Designing a minibinder for a DUF5110 domain-containing protein

The surface covered by this binder is mostly a set of strands, where hydrophobic side chains lie among acidic and polar ones. It belongs to a DUF5110 domain-containing protein from Candidatus Marsarchaeota, and the 87-residue binder meets it with its first two helices. Every structure here, and every gain, loss or lack of change, is computed rather than measured.

Target sequence: MAKFDGVKGYLLLEIEKSPNEVTLVFRDNRFLFISAEGGEIVLEGDDVEGSEVEGVSETGGQLEVRFKDGKRLVAKSTVGKLQSESIPE

Starting binder: SRSVREFFREIFSNFPLTSDQRRPIYQLRRIFARNDKRGRLSDDDEREALALIAELRRSLDAEVADEILRIFADNFGRLFEQVIARQ

Co-folded model of the target and the binder:
């Protein structure tokens, strides 16, 4: 089971953002949580609500969600690493 | 206050839930979160929260529902008390 299989292929419904956390809410009550360790998160990219996830890539300080329509959303930490978790896993 | 991630991890790590069971939990948290700064629920949000609690209790074993509602009480105390007083 690959890490982001629980959200791949699902429609993004909502983005909930705080300074150090982002929650992506998907169809079928699925979630991707992104948090910064010690810093804040900057979101960059397209207006992606209503698009289906093609894939997710992560490095220590950045997480990129790619969508089937070619749109992208990138979460970047200001000072450190990101943690991520999906439900389901 | 607890992060959104830690809130849902505490619930979903301890209880294997279906999509239909996860929905009222997410919706209830959204209601409490959007009223948290104000410190009280609107009449409409209170009614919706009551309905979601009833749905949660109907869809889960009593012990599971009670534990999930305890987690809501721990994170949203005053708002949760407002809803429970109406029961």
């Amino acid at each position: 089971m690959a890490k982001f299989d629980g959200v791949k292929g699902y429609l993004l419904l909502e983005i909930e953002k705080s300074p150090n956390e982002v929650t992506l809410v998907f169809r079928d009550n699925r979630f991707l949580f992104i948090s910064a360790e010690g810093g804040e998160i900057v979101l960059e990219g397209d207006d992606v609500e209503g698009s289906e996830v093609e894939g997710v890539s992560e490095t220590g300080g950045q997480l990129e969600v790619r969508f089937k329509d070619g749109k992208r959303l990138v979460a970047k930490s200001t000072v450190g690493k990101l943690q991520s978790e999906s439900i389901p896993e | 206050s607890r992060s959104v991630r830690e809130f849902f991890r505490e619930i979903f790590s301890n209880f294997p839930l279906t999509s239909d069971q996860r929905r009222p939990i997410y919706q209830l948290r959204r209601i409490f979160a959007r009223n948290d700064k104000r410190g009280r629920l609107s009449d409409d949000d209170e009614r919706e929260a009551l309905a979601l609690i009833a749905e949660l209790r109907r869809s889960l074993d009593a012990e599971v529902a009670d534990e999930i509602l305890r987690i809501f009480a721990d994170n949203f105390g005053r708002l949760f008390e407002q809803v429970i007083a109406r029961q």

Each variant is made from the working design, the best so far, and compared with it. Swaps are always in the binder.

1. Binder V4, in the first helix, rests against target F33 and makes a backbone hydrogen bond to target E21. What does V4->A do? Prediction: affinity is expected to rise sharply, and this becomes the working design. Alanine keeps both contacts, while binder R5 now lies against target Q83 and S84, and binder R22 against target N29. The smaller side chain may let the helix settle more snugly.

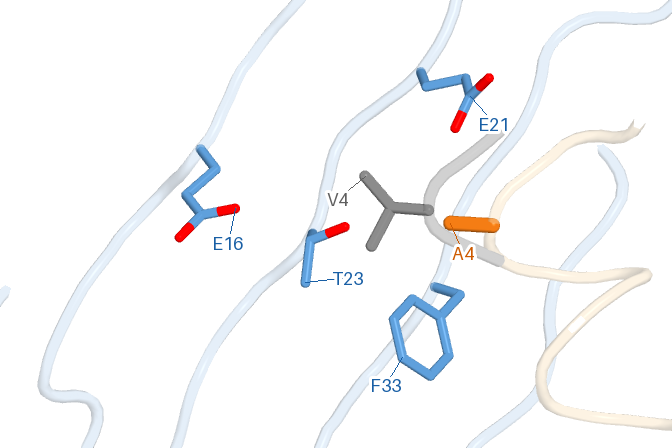
V4->A beside target E21 and F33, with the old side chain gray, the new one orange and target residues blue. Here and below, any dashes link polar atoms that lie close in one sampled model; the text follows the consensus of the predictions, so the two can differ.

2. Binder A4 touches target E21 and F33, while binder R5 and R9 form salt bridges with target E85. How does A4->V/R5->Y/R9->K fare? Prediction: it is far less likely to bind, by the model, which cannot place it reliably. Undoing the helpful alanine and replacing the arginines could each contribute.

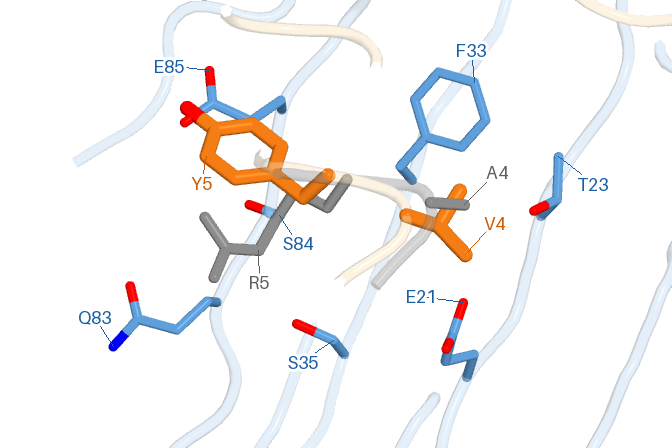
A4->V and R5->Y overlaid on the earlier pose, near target E21, F33 and E85.

3. Binder A4, R5 and F8 all lean on target F33, and R5 also hydrogen-bonds to target S35. Would A4->L/R5->L/F8->L suit this patch? Prediction: the modelled interface deteriorates badly, leaving no dependable binding position. Leucine cannot make arginine's polar contacts and may crowd position 4, but the effects cannot be separated.

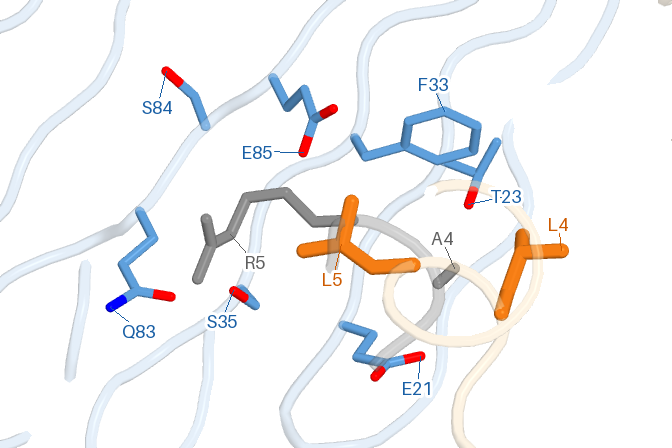
A4->L and R5->L near target F33, S35 and E85.

4. In the second helix, binder Y26 hydrogen-bonds to target E16 and lies on target T23, F31 and F33. What follows from Y26->W? Prediction: a large loss of affinity is expected. Tryptophan touches target V25 and F31 but gives up tyrosine's other contacts, suggesting that the larger ring fits poorly with these neighbours.

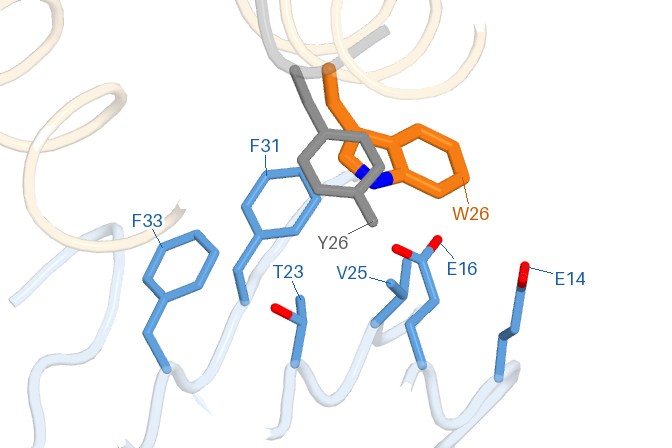
Y26->W among target E16, T23, V25, F31 and F33.

5. Binder R5 pairs with target E85, binder R22 with target D28, and binder Y26 bonds to target E16. What happens with R5->H/R22->D/Y26->F? Prediction: the set is very harmful in the model, and no clear arrangement emerges. It removes positive charge and a hydroxyl while adding an acid opposite an acidic surface, any of which might matter.

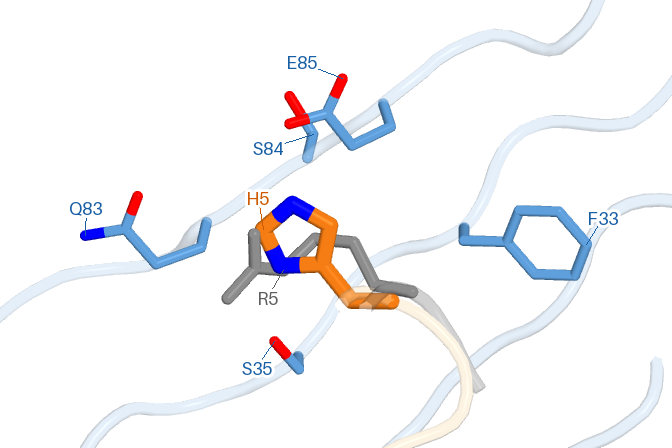
R5->H overlaid on the earlier pose, near target F33, S35 and E85.

6. Binder R5 spans target F33, S35 and Q83 to E85, binder R23 touches target N29, and binder Y26 sits by target E16 and F31. What about R5->Q/R23->G/Y26->W? Prediction: the modelled interface improves, and all three swaps are carried forward. Q5 hydrogen-bonds to target T23 and the backbone of V22 and I34, G23 only grazes N29, and W26 covers E16, T23, V25 and F31. Binder A4 loses its contacts, while F12 and R22 reach target F31. Since tryptophan alone was predicted to hurt, its fit seems to depend on one or both accompanying swaps.

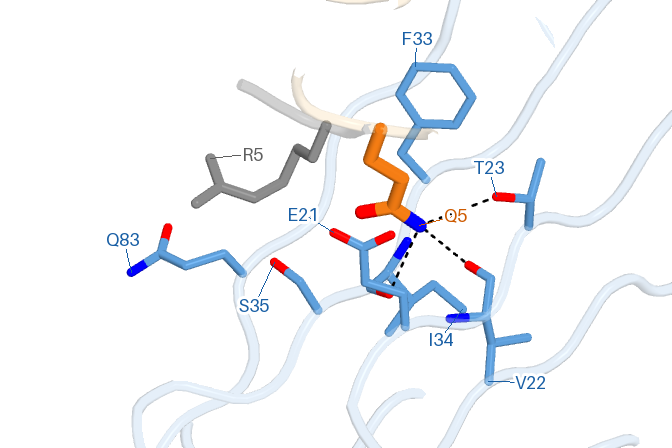
R5->Q among target E21, V22, T23, F33 and I34.

7. Binder F8 rests on target F33, and binder R9 forms a salt bridge with target E85. How does F8->M/R9->F compare? Prediction: computed affinity decreases. M8 hardly reaches F33, while F9 lies against F33, E85 and I87. The new ring contacts apparently do not repay the lost charge pair, the looser fit at position 8, or both.

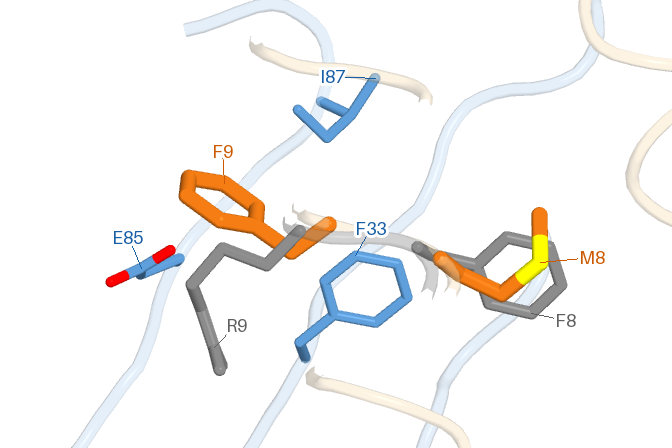
F8->M and R9->F near target F33, E85 and I87.

8. Binder R30 forms a salt bridge with target E14. What is the effect of R30->M? Prediction: the swap is about neutral in the model and is not kept. Methionine settles against target E16, so the salt bridge appears dispensable, or is offset by this contact.

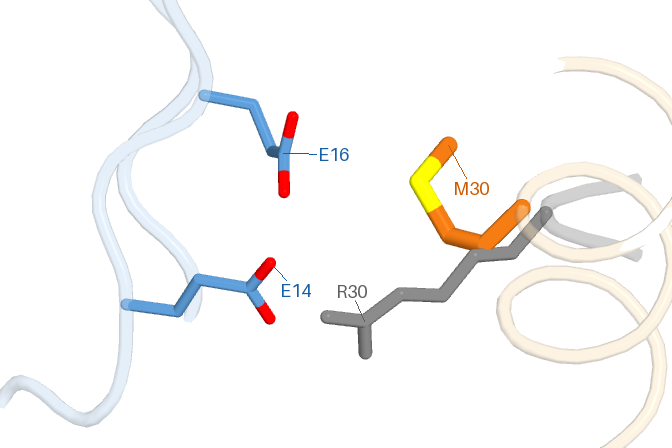
R30->M beside target E14 and E16.

9. Binder E6 skims target E21, binder S19 hydrogen-bonds to target D28 and N29, and binder A51, in the third helix, makes no lasting contact. Does E6->A/S19->A/A51->G matter? Prediction: expected affinity is essentially unchanged, and the working design stands. A19 loses the bonds to D28 but still touches it and keeps the backbone bond to N29, so the serine hydroxyl seems optional.

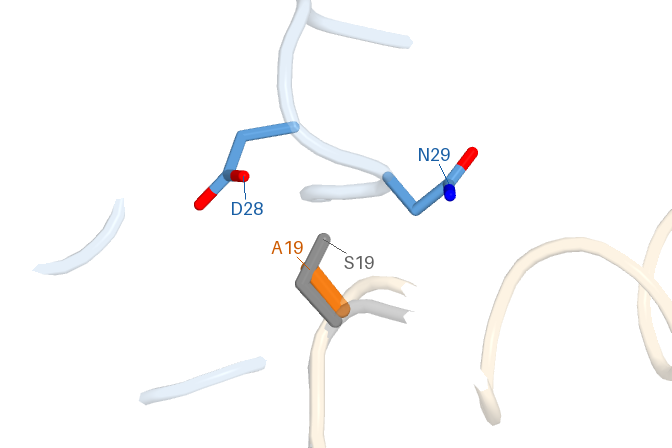
S19->A beside target D28 and N29.

10. Binder W26 covers target E16, T23, V25 and F31. How does W26->M behave there? Prediction: the variant is much less likely to bind, by the model. Methionine contacts target F31, F33 and I87 as the binder shifts, and binder Q5 loses its backbone bond to target E21. A broad, rigid ring probably holds this position better than a flexible chain.

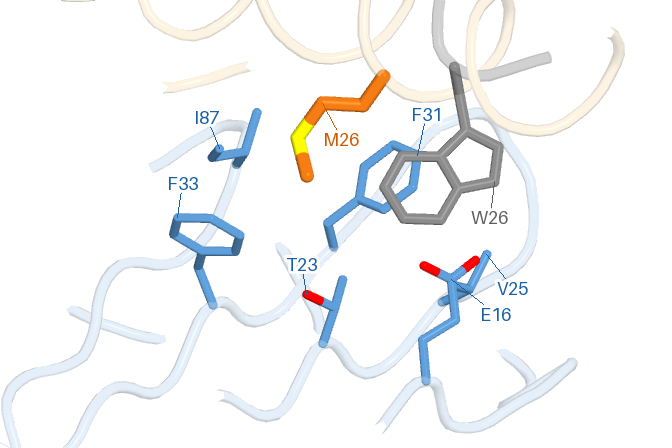
W26->M among target T23, V25, F31, F33 and I87.

11. Binder S3 bonds to target E21, binder Q5 to target V22, T23 and I34, and binder R30 pairs with target E14. What does S3->H/Q5->M/R30->H bring? Prediction: the combination is expected to reduce affinity. H3 bonds to target N20, H30 to E16, and M5 lies along F33 and Q83 to E85. Losing glutamine's side-chain hydrogen bonds is a plausible cause, though not an isolated one.

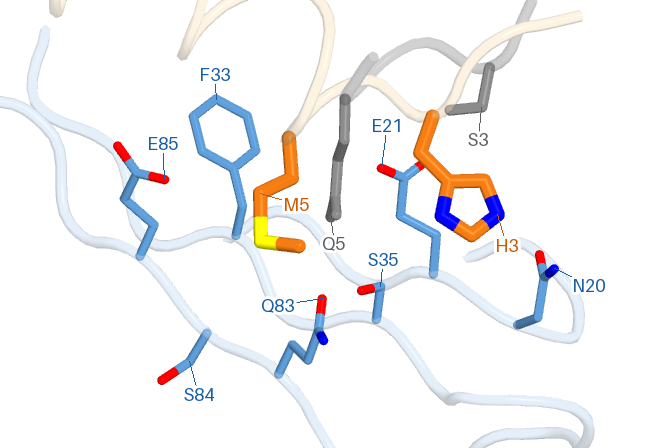
S3->H and Q5->M near target N20, E21, F33 and E85.

12. Binder R22 hydrogen-bonds to the backbone of target D28 and N29 and touches target F31 and P88. What comes of R22->K? Prediction: modelled affinity falls steeply. Lysine contacts only target I87, and binder S19 loses its bonds to D28. The charge is the same, so arginine's reach and forked hydrogen-bonding tip are probably what count.

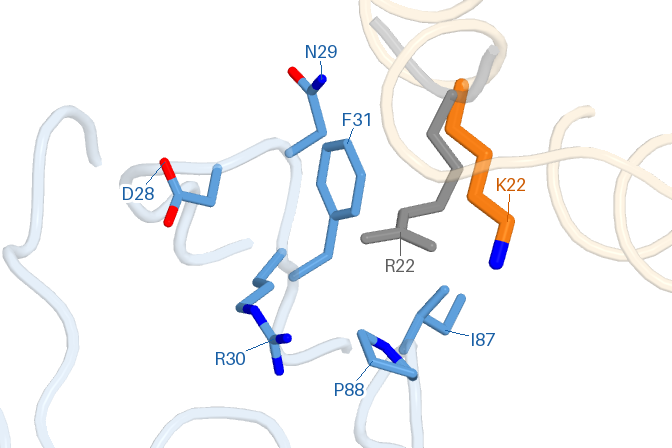
R22->K near target D28, N29, F31 and I87.

13. Binder R9 pairs with target E85, and binder F12 sits on target F31 and I87. Where does R9->M/F12->S lead? Prediction: the modelled interface is far worse, with no trustworthy placement of the binder. A salt bridge and a hydrophobic contact are removed together, so either could be responsible.

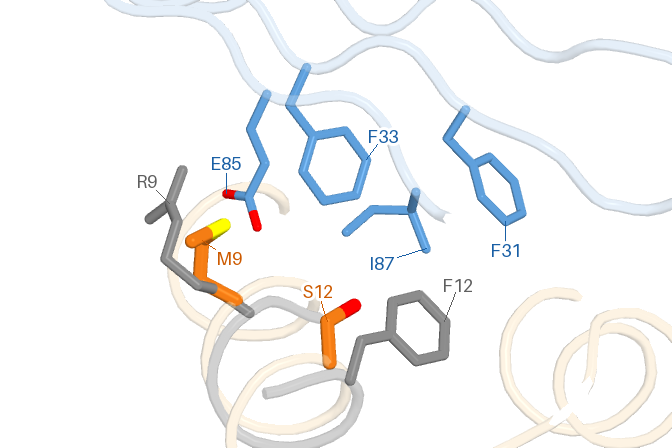
R9->M and F12->S overlaid on the earlier pose, near target F31, E85 and I87.

14. Binder G23 only brushes target N29. What does G23->D change? Prediction: the swap is strongly harmful in the model. Aspartate meets N29, but binder R22 leaves target F31 and P88, and binder Q5 loses its backbone bond to target E21. Added bulk or negative charge may unsettle the fit.

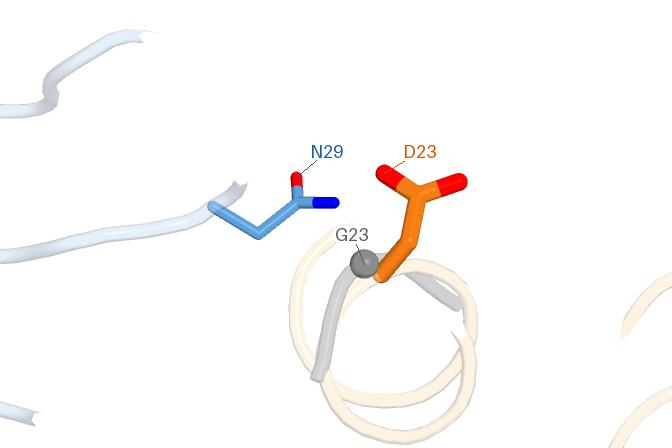
G23->D beside target N29.

15. Binder S19 bonds to target D28 and N29, and binder G23 lies just within reach of N29. How does S19->A/G23->Q turn out? Prediction: expected affinity drops greatly. Q23 presses against N29, and binder Q5 and R22 suffer the same losses as with aspartate. S19->A was tolerated in variant 9, which points to the glutamine, and to bulk more than charge.

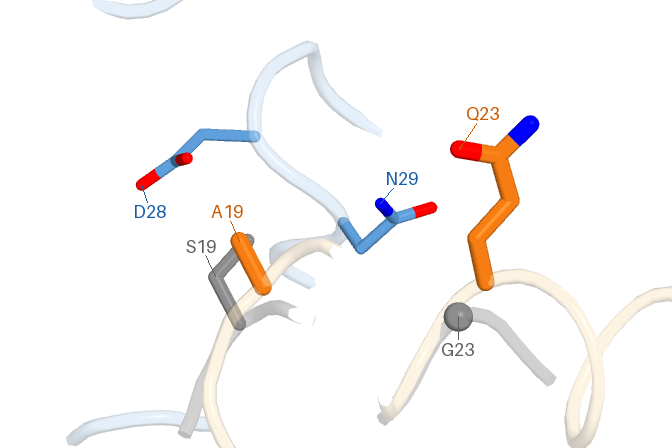
S19->A and G23->Q beside target D28 and N29.

16. Binder F8 lies on target F33, while binder S13, further along the first helix, has no stable contact. What results from F8->L/S13->R? Prediction: the pair is expected to enhance affinity and joins the working design. L8 stays on F33, and R13 forms salt bridges with target E85 and E89 and bonds to the S86 backbone. Binder R29 also pairs with target E16. Arginine's match to this acidic edge is an appealing explanation, but neither swap was tried alone.

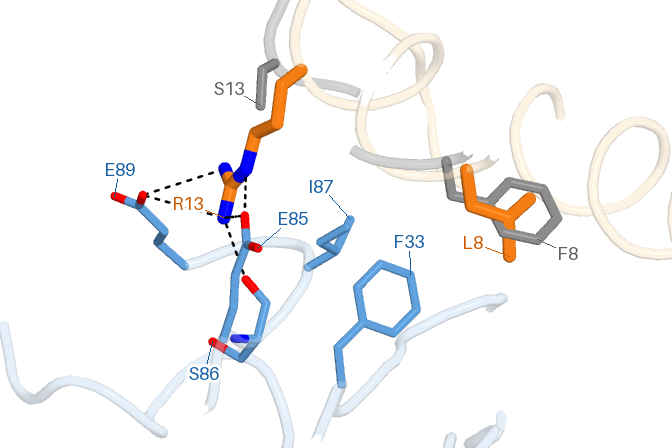
F8->L and S13->R near target F33, E85, S86 and E89.

17. Binder F12 rests against target F31 and I87. What difference does F12->L make? Prediction: computed affinity holds about level, and phenylalanine stays. Leucine reaches the same residues, suggesting that a sizeable hydrophobic side chain suffices without a ring.

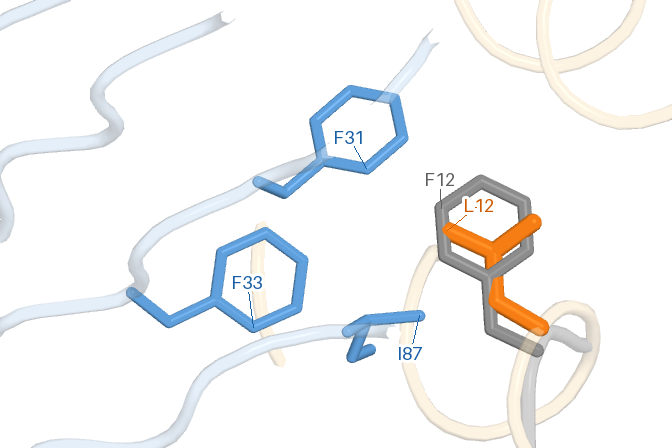
F12->L near target F31, F33 and I87.

18. With binder F12 still on target F31 and I87, what does F12->D do? Prediction: the modelled interface deteriorates severely. Aspartate touches I87 but not F31, and binder R22 loses its bond to the target D28 backbone. Placing a charge against this hydrophobic patch is probably costly.

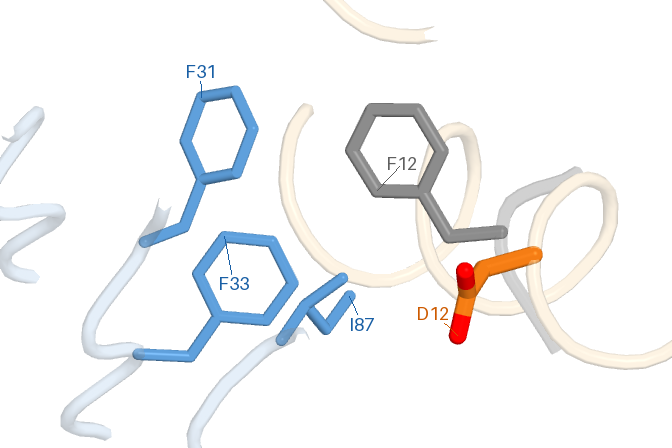
F12->D near target F31, F33 and I87.

The best design is variant 16, which carries V4->A/R5->Q/F8->L/S13->R/R23->G/Y26->W. It is predicted to be far more likely to bind than the start, with a confidently modelled interface.

Final binder: SRSAQEFLREIFRNFPLTSDQRGPIWQLRRIFARNDKRGRLSDDDEREALALIAELRRSLDAEVADEILRIFADNFGRLFEQVIARQ

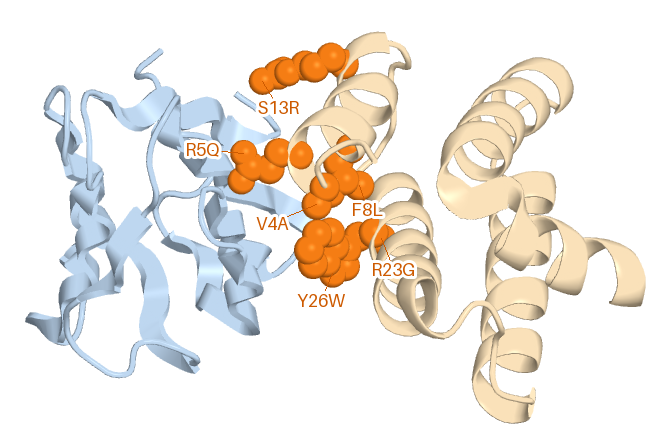
The final complex, with the target pale blue, the binder pale orange and side chains that differ from the start as orange spheres.

What does this target want from a binder? The predictions favor hydrophobic cover for target V25, F31, F33 and I87, supplied by leucine at binder position 8, phenylalanine or leucine at 12, and tryptophan at 26, the last in company with Q5 and G23. Around that centre, they favor glutamine at 5 to bond with the target strands, arginine at 22 to grip the backbone of target D28 and N29, and arginines at 9 and 13 facing target E85 and E89. Of these polar residues, only R22 was tested alone. Small residues are preferred at binder positions 4 and 23, while 19 tolerates alanine and 30 methionine. In this setting, the predictions argue against an acid at 12, lysine at 22, added bulk at 23 and a flexible chain in place of the ring at 26.